Designing a nanobody against a putative N-acetyltransferase

The target is a putative N-acetyltransferase from unclassified Methanomassiliicoccales, with this sequence: MGVWNEQIVHIRKAVLTDMDELLAIEQACFGNERFDQLVLRNVIVTEGFESFIAHDDAQLVGSAMIYHDKNHGESRIVSIAVMPGRRGKGDGRRFLECLEERALYAGSHRIGLEVRMTNVPAINLYLTSGYEVLGRIHNYFGMGQDALYMEKPLGPM

The starting nanobody, numbered sequentially along its chain: EVQLVESGGGLVQAGGSLRLSCAASGFFSSRAIMTWYRQAPGKEREWVAAISRDGNPTYADSVKGRFTISRDNSKNTVYLQMNSLKPEDTAVYYCNVENLGGTRGVKEYWGQGTQVTVSS

Backbone model:
Amino acid sequence: MGVWNEQIVHIRKAVLTDMDELLAIEQACFGNERFDQLVLRNVIVTEGFESFIAHDDAQLVGSAMIYHDKNHGESRIVSIAVMPGRRGKGDGRRFLECLEERALYAGSHRIGLEVRMTNVPAINLYLTSGYEVLGRIHNYFGMGQDALYMEKPLGPM
Amino acid sequence: EVQLVESGGGLVQAGGSLRLSCAASGFFSSRAIMTWYRQAPGKEREWVAAISRDGNPTYADSVKGRFTISRDNSKNTVYLQMNSLKPEDTAVYYCNVENLGGTRGVKEYWGQGTQVTVSS
Repeated sequence: MGVWNEQIVHIRKAVLTDMDELLAIEQACFGNERFDQLVLRNVIVTEGFESFIAHDDAQLVGSAMIYHDKNHGESRIVSIAVMPGRRGKGDGRRFLECLEERALYAGSHRIGLEVRMTNVPAINLYLTSGYEVLGRIHNYFGMGQDALYMEKPLGPM
Repeated sequence: EVQLVESGGGLVQAGGSLRLSCAASGFFSSRAIMTWYRQAPGKEREWVAAISRDGNPTYADSVKGRFTISRDNSKNTVYLQMNSLKPEDTAVYYCNVENLGGTRGVKEYWGQGTQVTVSS
């Protein structure tokens, strides 16, 4: 009997027992710019932040992190990271959709992010997902490393 | 660069209160997390309490109900009100900032610490 395999990516909230896998994602995706264990712990445990991890069966896919500013009705994407061997499979969009749903649930009217100007694949993902470029922030990622600020309105105006 | 200066430590009897302050200078992102840690001699550093920019506090179980973290964004200062102090709270208390303003290279910043000693 022929069998086809369906790969199903499962995104869930990260918990402290996920720390080793979260650190592995950071190392693989960000190297010297990785968040360390103290930062990752605080994003998991601090009110206002949410952290997510994803698997396809037992294979680690990536992580995402978001902050909800309830006072201003805004959410801000902190990170979307897809393991290098997983890229090109739509996982970035899966994370983005997850974070937008979380922002809506948190009561946010808009969701924003900062992205390196040289990260064309990420910029294209955001543009095709309804984000607009609203500004440029000089040296945001360090000397000579500018960001684009991008934002999408959410829910009823 | 962020610079942090803790103050308010000292010697107090069990059951007493102290208020720690952490004055910060420099640029903060909208997503910065400010955290108090403590370290007793011969022990590992312990996470105590954290506060987001919105002022949403989170506490370690060992201090819930006794400690209150708060922040004054106009003064760029975080406070730790410590009530019902126990000898087990004796430690050097450190203020930490994790500046998550979108740069992946954002560094943690630490103060020099302030000693809290709780006598029996």

All structures and outcomes here are computed predictions, and none has been confirmed by experiment.

1. The first swap is I33K, in the binder's CDR1, where isoleucine rests against target N42, T46 and F49. The variant's predicted affinity is lower than the starting design's, and the swap is dropped. The model cannot place it reliably, but a plausible reason is that lysine brings a charge into a snug, uncharged patch.

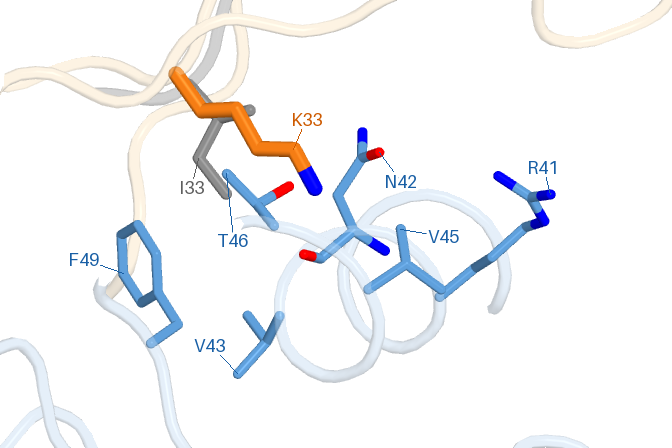
I33K is overlaid on the earlier pose near target N42, T46 and F49, with the old side chain gray, the new one orange and target residues blue. Throughout, dashed lines are the polar contacts of just the one model drawn; the description keeps to bonds found in a majority of the models.

2. E98L changes a CDR3 glutamate that contacts target V39 and N42, hydrogen bonding to N42 and the V39 backbone. There is reason to expect stronger binding, and this becomes the working design. Leucine loses those bonds but still touches both residues, while binder Y37 gains a hydrogen bond to N42 and binder V106 reaches V39. This face of the target helix probably prefers a hydrocarbon to a partly buried charge.

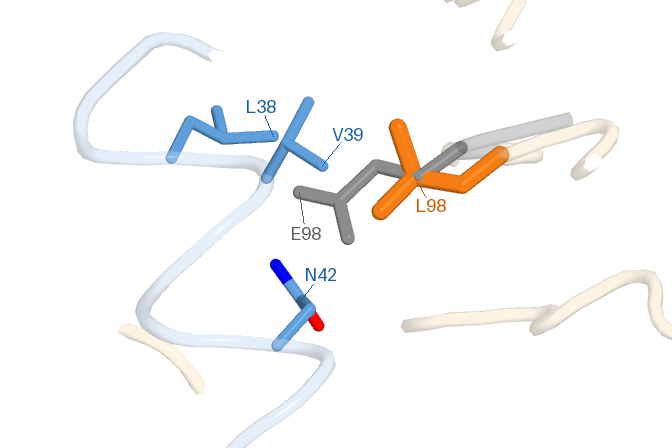
E98L is shown with target L38, V39 and N42.

3. L100Q alters the CDR3 leucine that leans on target F49. Honestly, the mutant looks much worse in the prediction, so leucine stays. No trustworthy pose emerges. A polar amide is likely a poor partner for the phenyl ring and the valines around it.

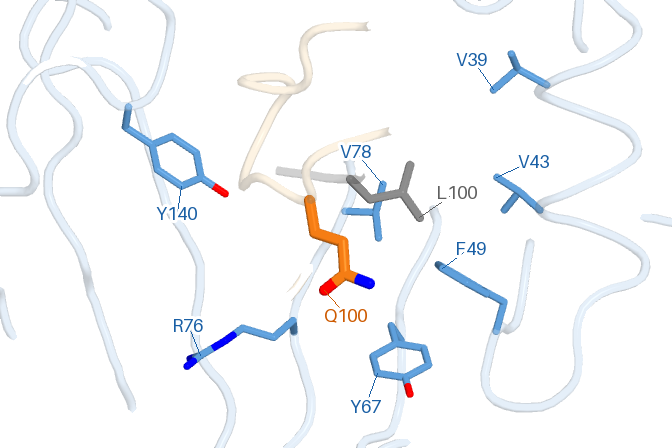
L100Q is shown with target V39, V43, F49 and V78.

4. I33F returns to the binder isoleucine lying against target N42, T46 and F49. Computed affinity turns out far lower, and the swap is discarded. The complex is too uncertain to inspect. Since lysine also loses here, the site seems to need a compact shape as well as nonpolar character.

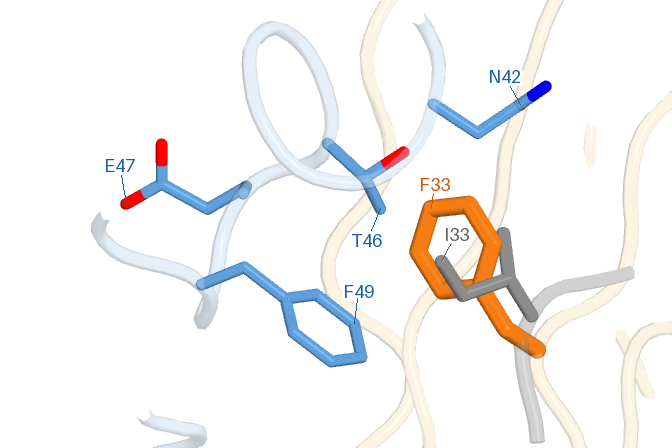
I33F is overlaid on the earlier pose beside target N42, T46 and F49.

5. This step combines A50G+R53H+R104G+G105I. In CDR2, A50 grazes target T46, and R53 grazes Y67, D69 and H72. In CDR3, G105 brushes target F141, while R104 forms a salt bridge with E26, lies against F30 and F35, and hydrogen bonds to S79 and the E33 backbone. Following these swaps, the binder is expected to hold the target much less tightly, and none is kept. There is no dependable pose. Losing the well-connected arginine is the obvious suspect, but four simultaneous changes cannot establish that.

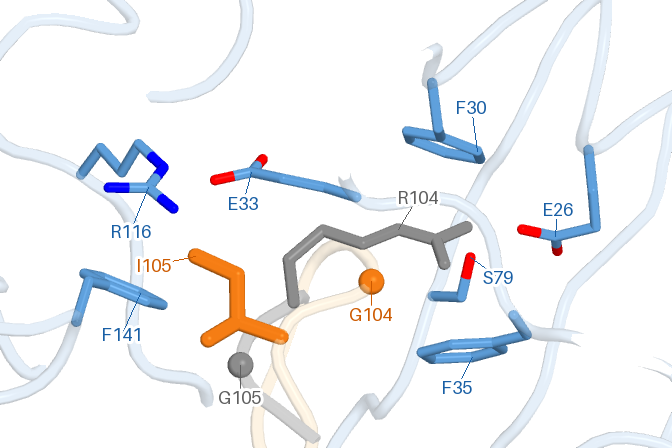
R104G and G105I are overlaid on the earlier pose near target E26, F30, F35, S79 and F141.

6. D54Y replaces a CDR2 aspartate that hydrogen bonds to the backbone of target K70 and sits near the similarly charged D69. Relative to the working design, modelled affinity is lower, so D54 remains. The variant's placement is unclear. Removing a repulsion sounds helpful, but the ring may be too bulky beside this target loop, and the aspartate's hydrogen bond may be missed.

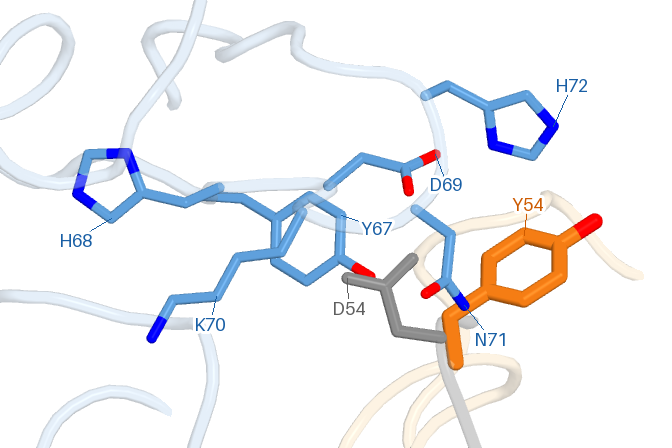
D54Y is shown with target Y67, D69, K70 and N71.

7. T103I changes a CDR3 threonine that hydrogen bonds to the backbone of target E114, partly through its own backbone. We can expect weaker binding, and the swap is set aside. With no reliable structure, the cause stays open. Isoleucine lacks the hydroxyl and is also longer, which could crowd the approach to the target strand.

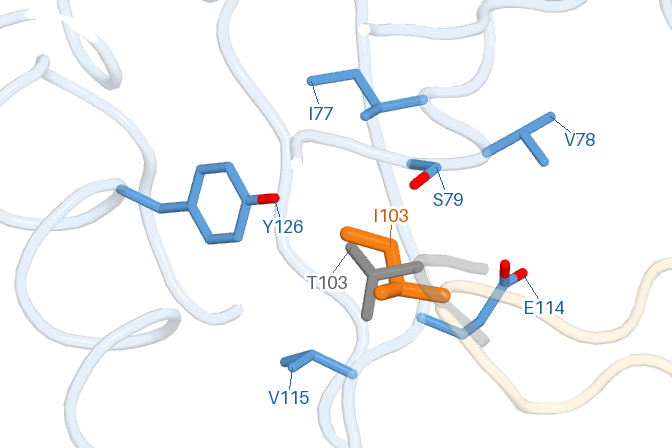
T103I is shown with target I77, V78, E114 and Y126.

8. G102H adds a side chain where CDR3 only skims target I77, V78, E114 and Y140. On the prediction, this mutant looks like a wash, and the working design keeps glycine. Histidine hydrogen bonds to the Y140 backbone, while binder R104 loses its bond to the backbone of target E33. The gain and loss may simply cancel.

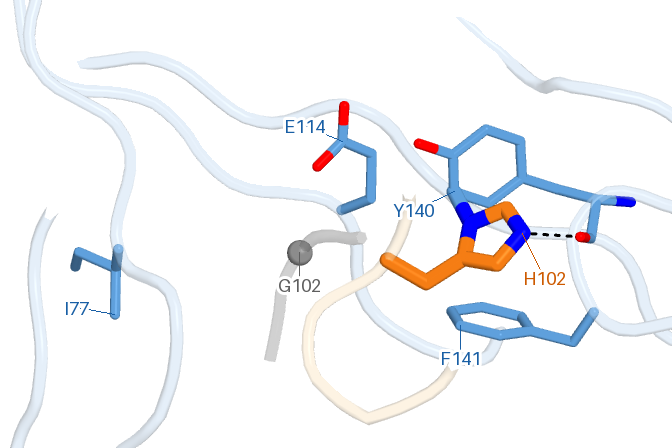
G102H is shown with target I77, E114, Y140 and F141.

9. L98I exchanges the binder leucine against target V39 and N42 for its isomer. Predicted affinity comes out lower, so leucine is retained. The model settles on no convincing arrangement. Isoleucine is similarly greasy but branches closer to the backbone, suggesting that leucine's advantage over glutamate depends on shape too.

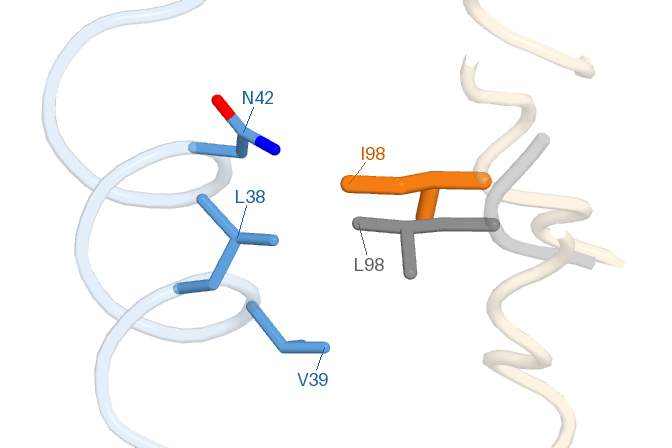
L98I is shown with target L38, V39 and N42.

10. L100Y puts an aromatic ring in place of the binder leucine touching target F49. With this swap, the binder is predicted to bind less tightly, and it is not adopted. Tyrosine reaches target F49, Y67, R76 and V78, but binder I33 and T35 both lose hold of target N42. More contacts at one position can evidently cost contacts nearby. As with glutamine, a polar tip may sit badly here.

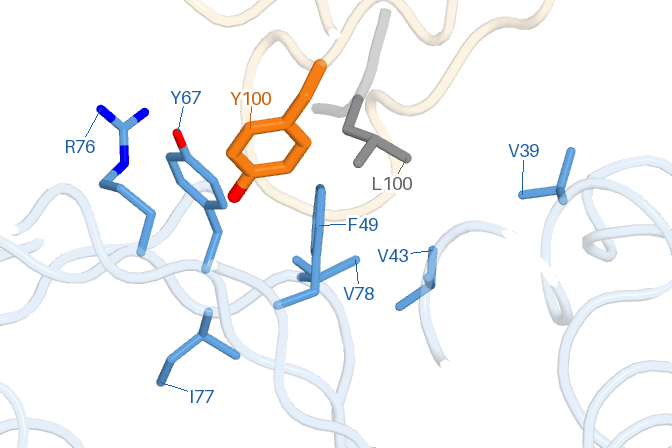
L100Y is shown with target F49, Y67, R76 and V78.

11. This step combines S30N+D54Q+G102W+V106A. Binder S30 just reaches target Y67, and D54 bonds to the K70 backbone near D69. Binder G102 skims target I77, V78, E114 and Y140, and V106 rests on F35 and V39. The variant's computed affinity is far below the working design's, and all four are dropped. No credible pose is available. Tryptophan might crowd the site, or alanine might leave a gap, but no single swap can be blamed.

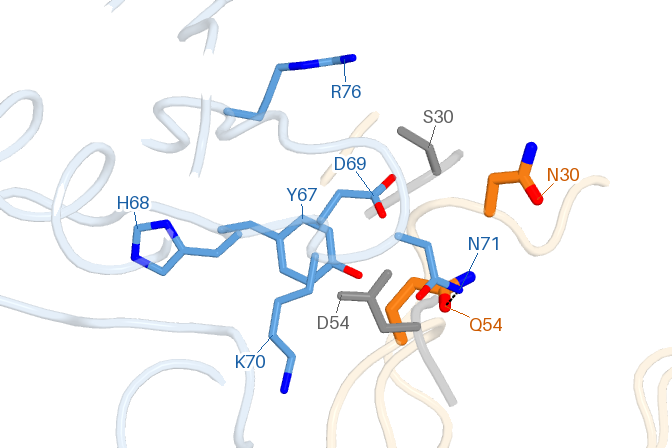
D54Q and S30N are shown with target Y67, D69, K70 and R76.

12. R31T shortens a CDR1 arginine that forms a salt bridge with target E114 and presses against Y67 and the likewise positive R76. There are grounds to expect stronger binding, and T31 joins the working design. Threonine nestles against target F49, Y67, R76 and V78. Binder S30 now hydrogen bonds to target R76, binder S52 meets Y67, and the binder D54 backbone bonds to N71. Relief from crowding and repulsion seems to outweigh the lost salt bridge.

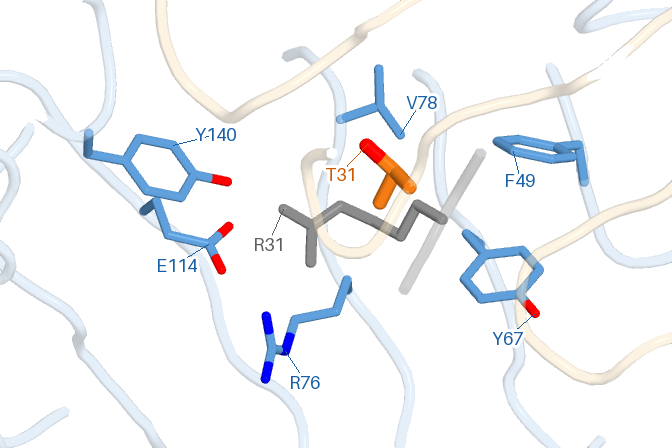
R31T is shown with target F49, Y67, R76, V78 and E114.

13. S30R replaces the CDR1 serine that hydrogen bonds to target R76. Frankly, the modelled binding looks about the same, so serine stays. Arginine forms a salt bridge with target E74, but gives up the hydrogen bond and brings its charge near R76. These effects plausibly offset each other.

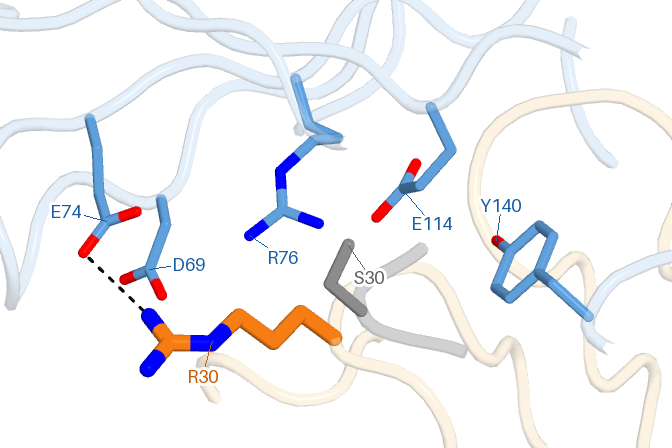
S30R is shown with target D69, E74 and R76.

14. N56S trims a CDR2 asparagine lying against target E47. Predicted affinity turns out higher, and S56 enters the working design. Serine touches the same glutamate, so the contacts do not explain the gain.

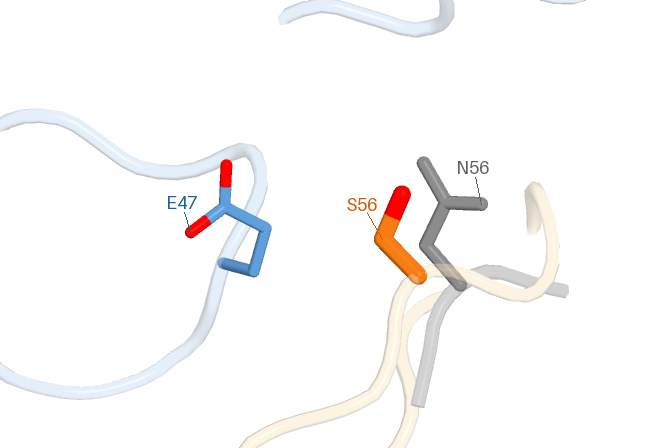
N56S is shown with target E47.

15. This step combines S30R+D54S+L100F+T103V. Binder S30 hydrogen bonds to target R76, while D54 bonds to Y67, K70 and N71 and lies near the negative D69. Binder L100 touches target F49, and T103 now only brushes F35 and F141. Following these swaps, the binder is expected to bind more tightly, and all four are carried forward. Binder R30 forms salt bridges with target D69 and E74 and bonds to H72, though it lies near the positive R76 and R110. Binder S54 bonds to target Y67 and removes the charge opposing D69. Binder F100 fits among target V39, V43, F49 and V78, without tyrosine's hydroxyl. Binder V103, shorter than isoleucine, contacts target I77 and L113 and makes backbone hydrogen bonds to E114 and R116. No swap can claim the gain individually, although S30R's neutral showing alone suggests that its partners matter.

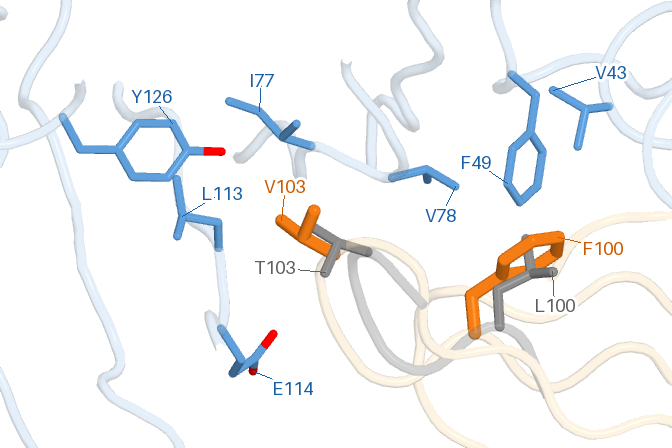
T103V and L100F are shown with target V43, F49, I77, V78, L113 and E114.

The best design overall carries S30R+R31T+D54S+N56S+E98L+L100F+T103V. It has a confidently modelled interface and is predicted to bind far better than the start.

Its sequence: EVQLVESGGGLVQAGGSLRLSCAASGFFSRTAIMTWYRQAPGKEREWVAAISRSGSPTYADSVKGRFTISRDNSKNTVYLQMNSLKPEDTAVYYCNVLNFGGVRGVKEYWGQGTQVTVSS

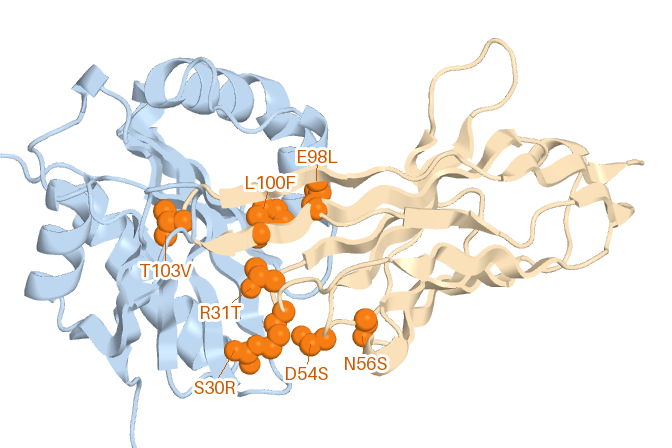
The whole final complex is shown with the target pale blue, the binder pale orange and the side chains that differ from the start as orange spheres.

The predictions favor a closely fitted, largely nonpolar center over target V39, V43, F49 and V78. On the binder, that means compact isoleucine at 33, leucine at 98, a small uncharged threonine at 31 and a hydrophobic side chain at 100. Phenylalanine at 100 and valine at 103 are supported only as part of a combination. Binder T35, Y37 and W47 hydrogen bond to target N42, and Y37 and W110 cover target L38, though these positions are never varied.

Around that center, the predictions favor serine at binder 56 beside target E47 and, within the same combination, serine at 54 with arginine at 30 facing the acidic D69 and E74. Binder R104 looks worth preserving for its links to target E26, F30, F35 and S79, although it is never tested alone. The modelled results argue against lysine or phenylalanine at binder 33, arginine at 31, tyrosine at 54, glutamate or isoleucine at 98, polar-tipped glutamine or tyrosine at 100, and isoleucine at 103.